Researcher: The site on our target, a (2Fe-2S) ferredoxin domain-containing protein from a Spirochaetales bacterium, poses a mixed problem. Oily side chains sit beside lysine, arginine and glutamate, and next to them runs a strand edge with exposed backbone. A binder has to cover grease, answer charge and satisfy backbone all at once.
The target sequence is: MNGRKIVIEVCMGSSCFSRGNKRNLELLQEYLRQENLEHLVDLRGRLCSGSCKKGPNITIDGHLYSGVTPSLLKTLLETLRNGKGTEHG
The 68-residue starting minibinder is: PNYIDFFYPLAKYEKDKDKEKVIAAAKELLKENPDALKEVRALAEDFKDLPEYKEVLEDAVKELEKLA

The predicted pose of the binder on its target:
Amino acid sequence: MNGRKIVIEVCMGSSCFSRGNKRNLELLQEYLRQENLEHLVDLRGRLCSGSCKKGPNITIDGHLYSGVTPSLLKTLLETLRNGKGTEHG
Amino acid sequence: PNYIDFFYPLAKYEKDKDKEKVIAAAKELLKENPDALKEVRALAEDFKDLPEYKEVLEDAVKELEKLA
């Protein structure tokens, strides 16, 4: 497979973890598995020491999203699944 | 370095209480990243407000120290 993977980074800092990234990680795994998208996404965990005041933080394709709820995360994933429709336009 | 394979068992620890999975994942991190001991120590301090996770992270640090 020669396509580029979309890089998703989940903040593992204690604040992000406790405020929602523990659940967000479960949701990510479930969504990617159910939709058979694991080969399109490079899912990463980052160690981040404690500045996540607006957490939980997730980076998708280099773009930082703060305060990520499960609802927002699903919307972002559906947008990625539908292709490159999130390009400016 | 990517810590996602460590993050999975840590996230599940609340439910399954399986210290051995967390420790095993930490050992795998050390194989991939020579700084893993330093990073897990820092994470244990970061998790001071979550004592259940801090405890398992400190146990993982002790096991990594035996290998380093």
How does the starting design meet that surface?

Modeller: Mostly through its first helix. Binder Ile4, Phe7 and Tyr8 cover target Leu25 and its neighbours, and Glu14 pairs with target Lys22. Ahead of the helix, Asn2 and Tyr3 hydrogen-bond along the target strand at Leu43 and Gly45. Further on, binder Leu43, Asp46, Phe47 and Leu50 reach target Leu47, Ser14, Phe17 and Ser18. The structures and binding effects we discuss may be plausible, but all are computed, none measured.

Researcher: Take the mutant with p.Lys12Arg, p.Glu14Asp and p.Leu43Tyr. Lys12 has no steady target contact, Glu14 holds target Lys22 in a salt bridge, and binder Leu43 rests on target Leu47. Where does it stand relative to the start?

Modeller: Ahead of it, by prediction, so it becomes the best design so far. Arg12 now lies against target Glu26, and Asp14 keeps the salt bridge. Tyr43 still covers target Leu47, adds Gly13, and its side chain hydrogen-bonds to the backbone of Met12. Tyrosine probably helps by being both aromatic and polar, but the three changes aren't separated here.

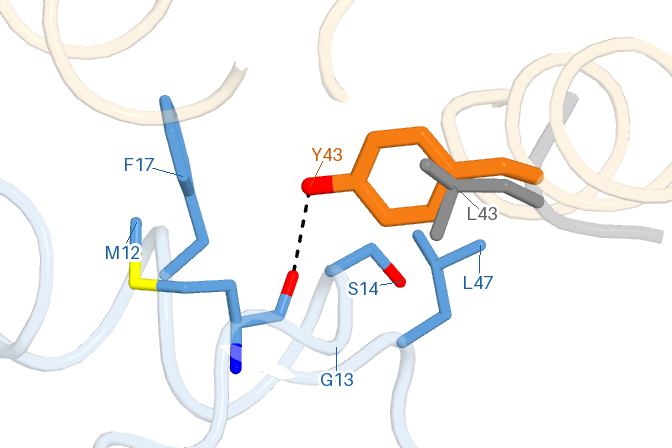
Close-up of p.Leu43Tyr, with the old side chain gray, the new one orange and target residues, including Met12, Gly13 and Leu47, blue. Here and below, any dashes link polar atoms that lie close in one sampled model; the description keeps to bonds found in a majority of the models.

Researcher: Next, p.Ile4Tyr, p.Tyr8Gln and p.Phe47Arg. Ile4 sits on target Leu25, Leu43, Arg44 and Gly45, Tyr8 on Gln29, and Phe47 on Ser14 and Phe17. Does this mutant reduce the hold on the target?

Modeller: Yes, the predicted hold is greatly reduced, and the best design so far stays as it is. The model settles on no trustworthy placement, so there are no new contacts to read. Two aromatics giving way to polar side chains may be part of it, though no single change can be blamed.

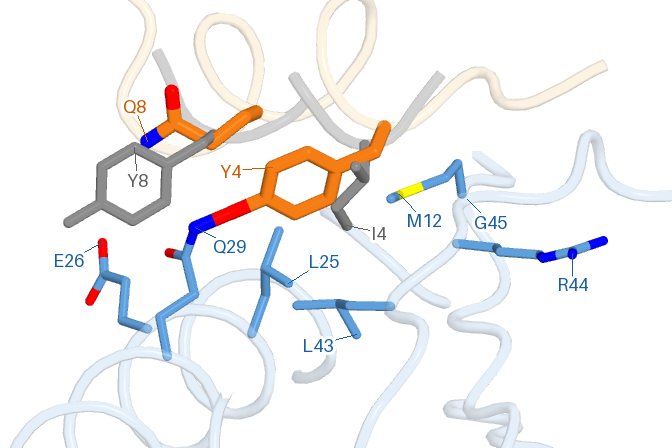
Close-up of p.Ile4Tyr and p.Tyr8Gln, with target Leu25, Gln29, Leu43 and Arg44 among the residues drawn.

Researcher: Now p.Arg12Lys, p.Asp14Glu and p.Leu30Phe. Arg12 lies on target Glu26, Asp14 bridges to Lys22, and Leu30 touches nothing steadily. How would you characterise the binding?

Modeller: Impaired, according to the predictions, so this mutant is set aside. Glu14 keeps the salt bridge and Phe30 still makes no contact, but Lys12 only grazes target Glu26. That weakened contact is a likely cause, not a proven one.

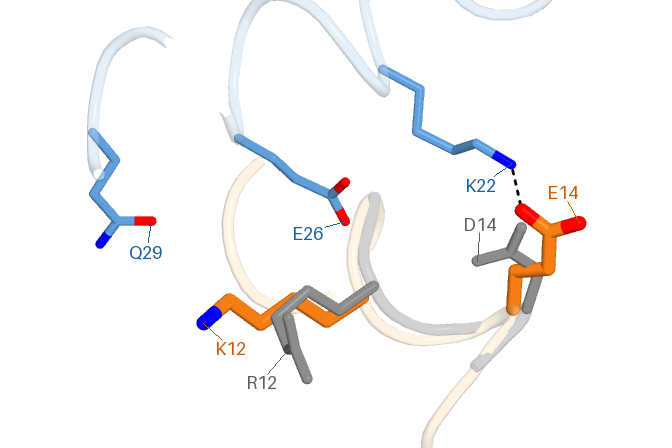
Close-up of p.Asp14Glu and p.Arg12Lys, with target Lys22, Glu26 and Gln29.

Researcher: A single change, p.Phe7Leu. Phe7 covers target Met12, Gly45, Arg46 and Leu47. Does the mutant enhance binding?

Modeller: Yes, the model expects stronger binding, and Leu7 is carried forward. It keeps all four contacts with a smaller side chain. Nearby, Phe6 now meets target Leu47, and the Asp46 side chain hydrogen-bonds with Ser14, while Ile4 loses touch with Gly45. Perhaps the smaller leucine lets its neighbours settle better.

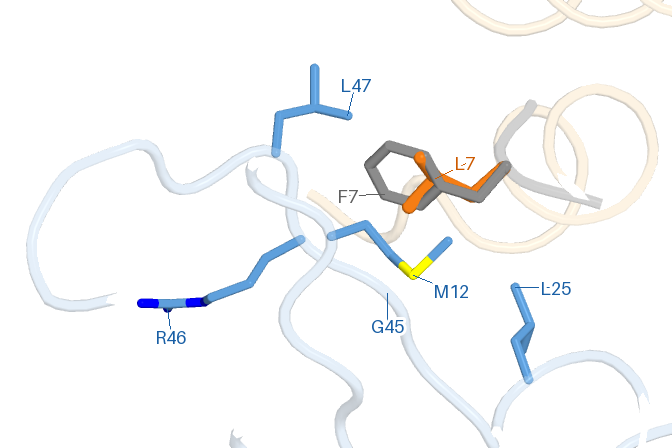
Close-up of p.Phe7Leu, with target Met12, Leu25, Gly45, Arg46 and Leu47.

Researcher: Then p.Ile4Leu, p.Leu7Val, p.Arg12Gly and p.Lys15Gly. Ile4 covers target Leu25, Leu43 and Arg44; Leu7 has the contacts you just gave; Arg12 lies on Glu26; Lys15 bridges to Glu26, though close to the like charge of Lys22. Does this mutant retain, exceed or fall short of the best design so far?

Modeller: It falls far short in the predictions, and the best is unchanged. Leu4 keeps its predecessor's contacts, but Val7 holds only target Met12, Gly12 scarcely reaches Glu26 and Gly15 reaches nothing. Asp14 also loses its salt bridge to Lys22. Glycine has no side chain to offer, which probably contributes.

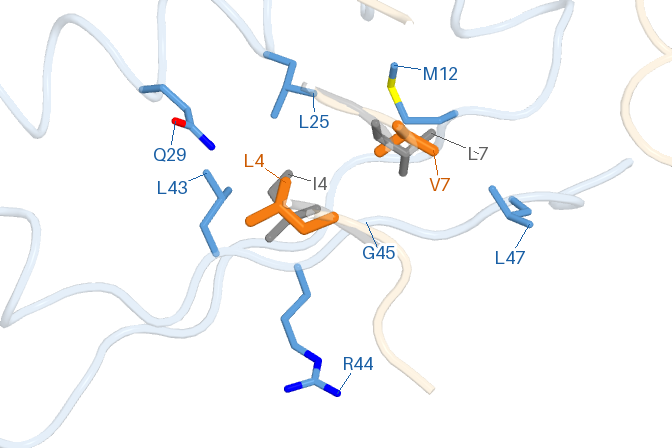
Close-up of p.Ile4Leu and p.Leu7Val, with target Met12, Leu25, Leu43, Arg44 and Leu47 among the residues drawn.

Researcher: What's the verdict on p.Tyr43Val alone? Tyr43 hydrogen-bonds to the backbone of target Met12 and rests on Met12 and Leu47.

Modeller: Unfavorable: much weaker binding is predicted, so Tyr43 stays. Val43 still meets target Leu47 but loses Met12 altogether. Valine is smaller and has no polar group to replace the hydrogen bond, which likely explains much of the drop. With only one change made, the loss traces to this position.

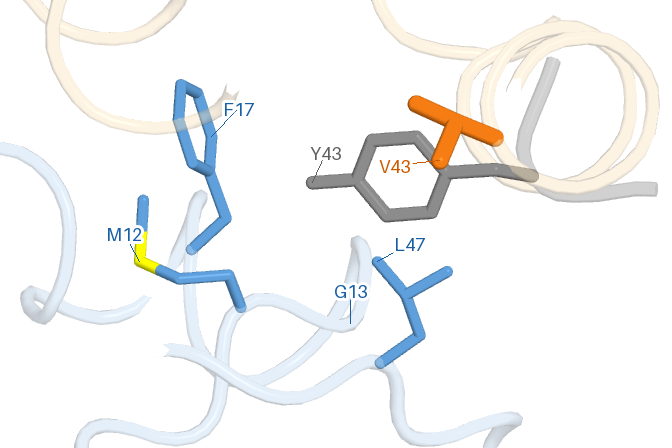
Close-up of p.Tyr43Val, with target Met12, Gly13, Phe17 and Leu47.

Researcher: Next, p.Pro1Ser, p.Leu30Phe, p.Val40Ile and p.Leu50Met. Pro1 just brushes target Arg44 and Gly45, Leu30 and Val40 have no steady contact, and Leu50 sits on Ser18. Where does this mutant stand?

Modeller: Ahead of the best design so far, by prediction, and it takes that place. Met50 now covers target Ser14 and Phe17 as well as Ser18. Ile40 lightly meets Leu47, Ser1 still brushes Gly45, and Phe30 touches nothing. The Asp46 side chain gives up its hydrogen bonds with Ser14. Methionine's long, apolar chain is the likeliest help, but the four changes came together.

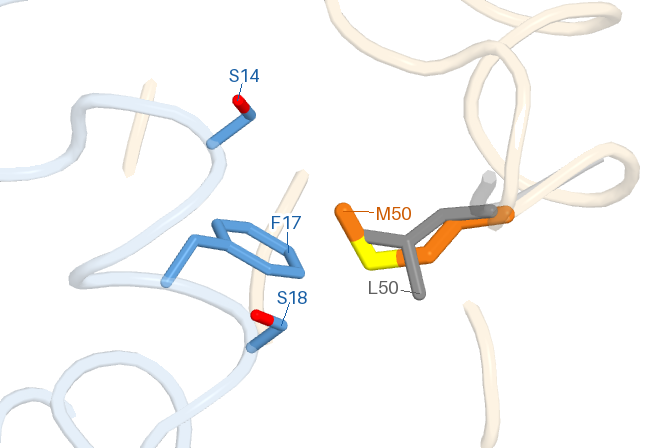
Close-up of p.Leu50Met, with target Ser14, Phe17 and Ser18.

Researcher: Does the mutant with p.Ile4Tyr, p.Glu39Met and p.Asp46Tyr hold on less well? Ile4 covers target Leu25, Leu43, Arg44 and Gly45, Glu39 grazes Leu47, and the backbone of Asp46 hydrogen-bonds to Ser14.

Modeller: Yes, the modelled hold is far weaker, and the best stays put. No reliable placement emerges, so the contacts can't explain it. Tyrosine may simply be too bulky for Ile4's place, but its two companions cloud that reading.

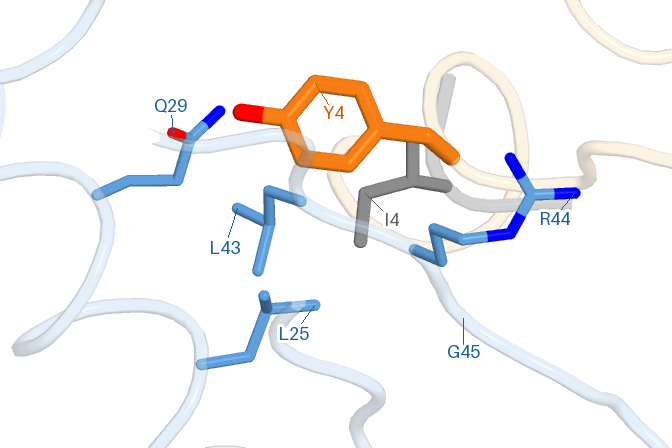
Close-up of p.Ile4Tyr laid onto the earlier design's pose, with target Leu25, Gln29, Leu43, Arg44 and Gly45.

Researcher: Characterise p.Tyr3Phe, p.Ile4Asn, p.Asp14Tyr and p.Tyr43Met. Tyr3 pairs backbone to backbone with target Gly45 and rests on Leu47. Ile4 and Tyr43 have the contacts already described, and Asp14 bridges to Lys22.

Modeller: Severely impaired binding is predicted, and nothing is carried forward. Again the model finds no dependable pose. Asparagine puts polarity where Ile4 met oily side chains, and Tyr14 has no charge for target Lys22; either could hurt.

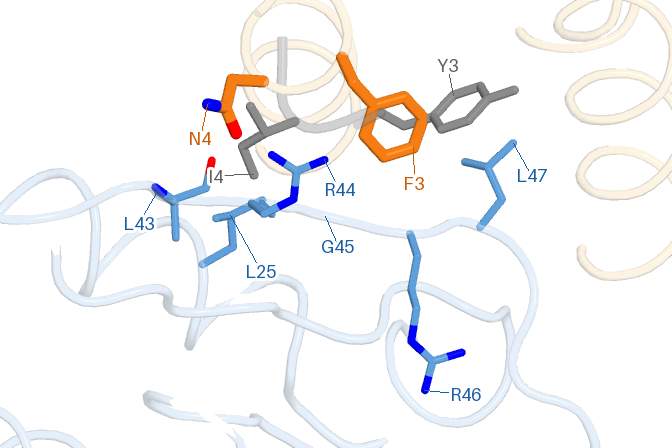
Close-up of p.Ile4Asn and p.Tyr3Phe laid onto the earlier design's pose, with target Leu25, Leu43, Arg44, Gly45 and Leu47 among the residues drawn.

Researcher: Would p.Tyr8Arg, p.Glu39Asn and p.Ile40Asn enhance binding? Tyr8 covers target Leu25, Glu26 and Gln29, while Glu39 and Ile40 only graze Leu47.

Modeller: No, the model expects much weaker binding, and the best design so far remains. The placement is too uncertain to give contacts. Losing Tyr8's aromatic surface over target Leu25 is one possible cause.

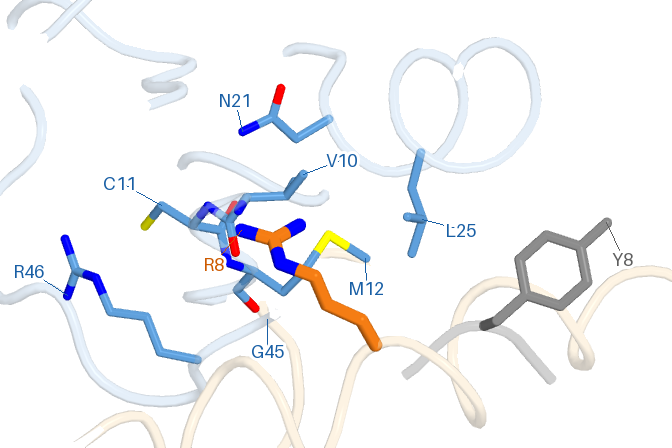
Close-up of p.Tyr8Arg laid onto the earlier design's pose, with target Met12, Leu25, Gly45 and Arg46 among the residues drawn.

Researcher: And p.Ile4Arg, p.Asp14Asn and p.Tyr53Lys? Ile4 and Asp14 are as before, and Tyr53 covers target Phe17 and Lys22. Does this mutant match, exceed or fall short of the best?

Modeller: It falls far short, as predicted, and is dropped. No pose is secure enough to interpret. The changes add positive charge near target Arg44 and Lys22 and remove the negative charge of Asp14, so repulsion is a fair inference.

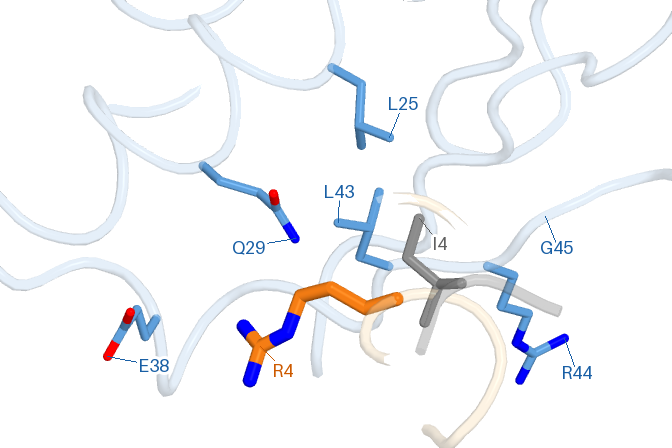
Close-up of p.Ile4Arg, with target Leu25, Leu43, Arg44 and Gly45 among the residues drawn.

Researcher: What's the verdict on p.Tyr3Glu, p.Asp46Ser, p.Met50Glu and p.Tyr53His? Tyr3 pairs with target Gly45, the Asp46 backbone with Ser14, Met50 covers Ser14, Phe17 and Ser18, and Tyr53 covers Phe17 and Lys22.

Modeller: Unfavorable, with far weaker binding predicted; the best is unchanged. The model can't place this binder with confidence. A charged Glu50 suits oily target Phe17 poorly, though the other three changes may matter as much.

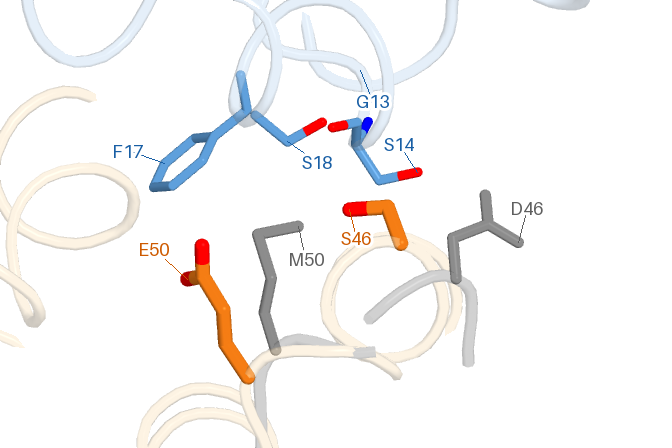
Close-up of p.Met50Glu and p.Asp46Ser laid onto the earlier design's pose, with target Gly13, Ser14, Phe17 and Ser18.

Researcher: Where does p.Tyr3Met, p.Tyr8Leu, p.Lys15Arg and p.Glu45Lys stand? Tyr3 and Tyr8 are as described, Lys15 bridges to target Glu26, and Glu45 touches nothing steadily.

Modeller: Behind the best design so far, by prediction, so it isn't kept. Met3 still covers target Gly45 and Leu47 but loses the backbone pairing, and Asn2 loses its hydrogen bonds to the strand. Leu8 drops Glu26, Arg15 keeps its salt bridge, and Lys45 stays idle. The Asp46 side chain regains Ser14. The lost strand hydrogen bonds probably outweigh that gain.

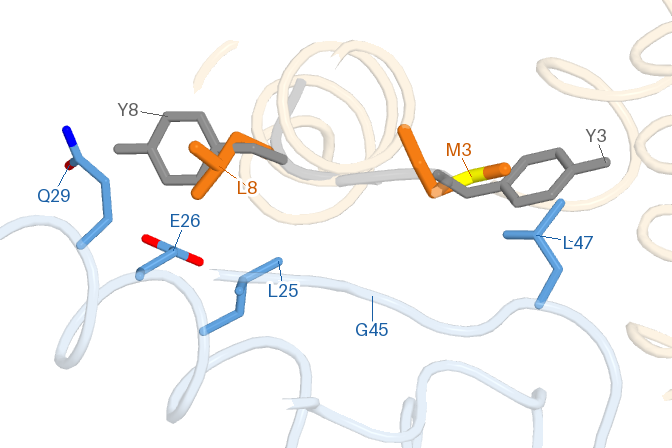
Close-up of p.Tyr8Leu and p.Tyr3Met, with target Leu25, Glu26, Gln29, Gly45 and Leu47.

Researcher: Does p.Lys15Asn, p.Glu39Lys, p.Tyr43Phe and p.Tyr53Phe loosen the hold? Lys15 bridges to target Glu26, Glu39 grazes Leu47, Tyr43 bonds to the Met12 backbone and covers Gly13 and Leu47, and Tyr53 covers Phe17 and Lys22.

Modeller: Yes, considerably, in the predictions, and the best stays. Phe43 and Phe53 keep the old packing, but the hydrogen bond to target Met12 is gone. Asn15 trades its salt bridge for a hydrogen bond to Glu26, and Lys39 changes little. Phenylalanine's missing hydroxyl at 43 is a plausible cost, not an isolated one.

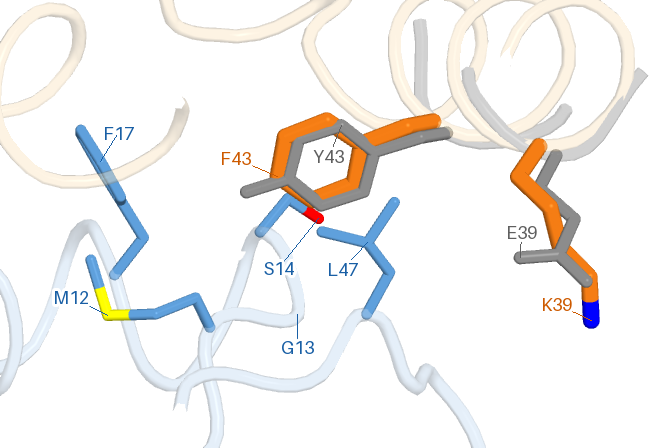
Close-up of p.Tyr43Phe and p.Glu39Lys, with target Met12, Gly13, Ser14, Phe17 and Leu47.

Researcher: Characterise p.Leu7Glu, p.Arg12Leu and p.Tyr43His. Leu7 covers target Met12, Gly45, Arg46 and Leu47, Arg12 lies on Glu26, and Tyr43 is as before.

Modeller: Strongly impaired binding is expected, so nothing changes in the best design. No believable pose comes out. A charged Glu7 would face oily Met12 and Leu47, a likely handicap, though the share of each change is unknown.

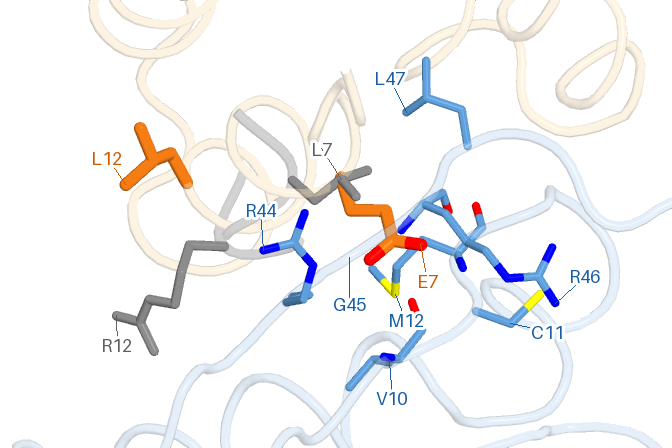
Close-up of p.Leu7Glu and p.Arg12Leu laid onto the earlier design's pose, with target Met12, Gly45, Arg46 and Leu47 among the residues drawn.

Researcher: Does p.Phe6Tyr, p.Ala11Leu and p.Glu39Ile enhance binding? Phe6 rests on target Leu47, Ala11 sits against Lys22 with a backbone hydrogen bond to it, and Glu39 grazes Leu47.

Modeller: No, it sharply reduces binding in the model, and the mutant is discarded. With no firm placement, the contacts give no explanation. Leucine is much larger than alanine, so crowding at 11 is possible.

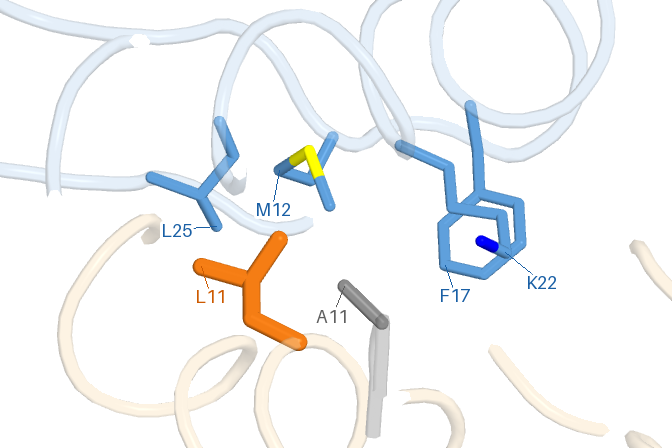
Close-up of p.Ala11Leu laid onto the earlier design's pose, with target Met12, Phe17, Lys22 and Leu25.

Researcher: And p.Ser1Pro, p.Leu7Asp and p.Lys54His? Ser1 brushes target Gly45, Leu7 has its four contacts, and Lys54 has none. Does the mutant keep up with the best?

Modeller: It falls well short, by prediction, and the best is retained. Asp7 keeps only target Met12, while Pro1 and His54 touch nothing steadily. Tyr3's backbone pairing with Gly45 goes too, although the Asp46 side chain regains Ser14. Asp7, short and charged, is the chief suspect, since the other two positions had little contact to lose.

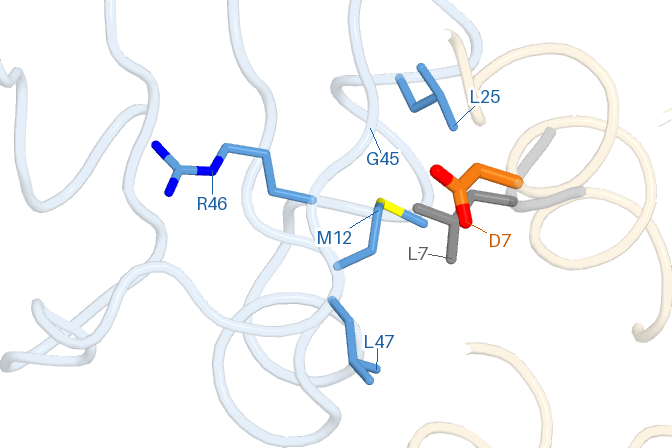
Close-up of p.Leu7Asp, with target Met12, Leu25, Gly45, Arg46 and Leu47.

Researcher: What's the verdict on p.Lys15Tyr, p.Glu39Val and p.Met50Ser? Lys15 bridges to target Glu26, Glu39 grazes Leu47, and Met50 covers Ser14, Phe17 and Ser18.

Modeller: Unfavorable: far weaker binding is predicted, and the best design so far stands. Tyr15 rests on target Glu26 without a salt bridge, Val39 gains Leu47, and Ser50 hardly reaches Ser18. Serine is small and polar, so losing Met50's cover over Phe17 probably hurts, alongside the lost charge at 15.

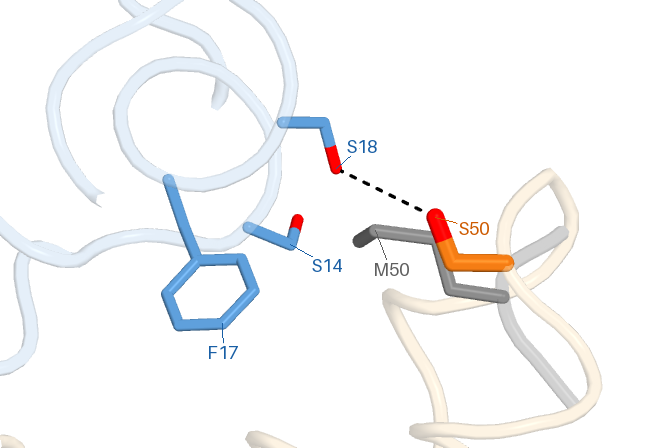
Close-up of p.Met50Ser, with target Ser14, Phe17 and Ser18.

Researcher: Which design ends up best overall?

Modeller: The one with Ser1, Leu7, Arg12, Asp14, Phe30, Ile40, Tyr43 and Met50, predicted to bind far better than the start.
Its sequence is: SNYIDFLYPLARYDKDKDKEKVIAAAKELFKENPDALKEIRAYAEDFKDMPEYKEVLEDAVKELEKLA

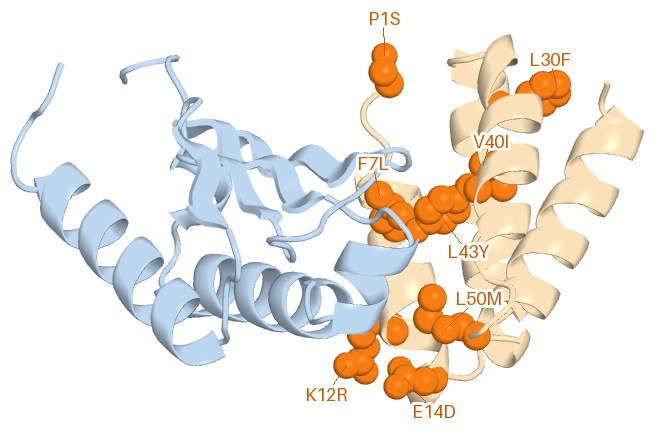
The whole final complex, target pale blue and binder pale orange, with side chains that differ from the start as orange spheres.

Researcher: So what does this target want from a binder?

Modeller: The clearest lessons come from single changes. At 7 the predictions favor leucine over phenylalanine, and at 43 tyrosine over valine, which fits a need for both packing and a hydrogen bond to target Met12. The rest is more tentative, because changes came in groups. Ile4 looks best left alone: tyrosine, asparagine, arginine and even leucine all appear in much weaker mutants, though leucine kept the contacts. A long apolar side chain such as methionine seems to suit 50, over target Phe17. An acid at 14 answers Lys22, while positive side chains at 12 and 15 suit Glu26. Tyr8 and Tyr53 add aromatic cover, and Asn2 and Tyr3 hold the strand backbone. What to avoid, on these predictions, is charge or small polar groups over the oily patches, glycine at 12 and 15, and changes that cost the strand its hydrogen bonds.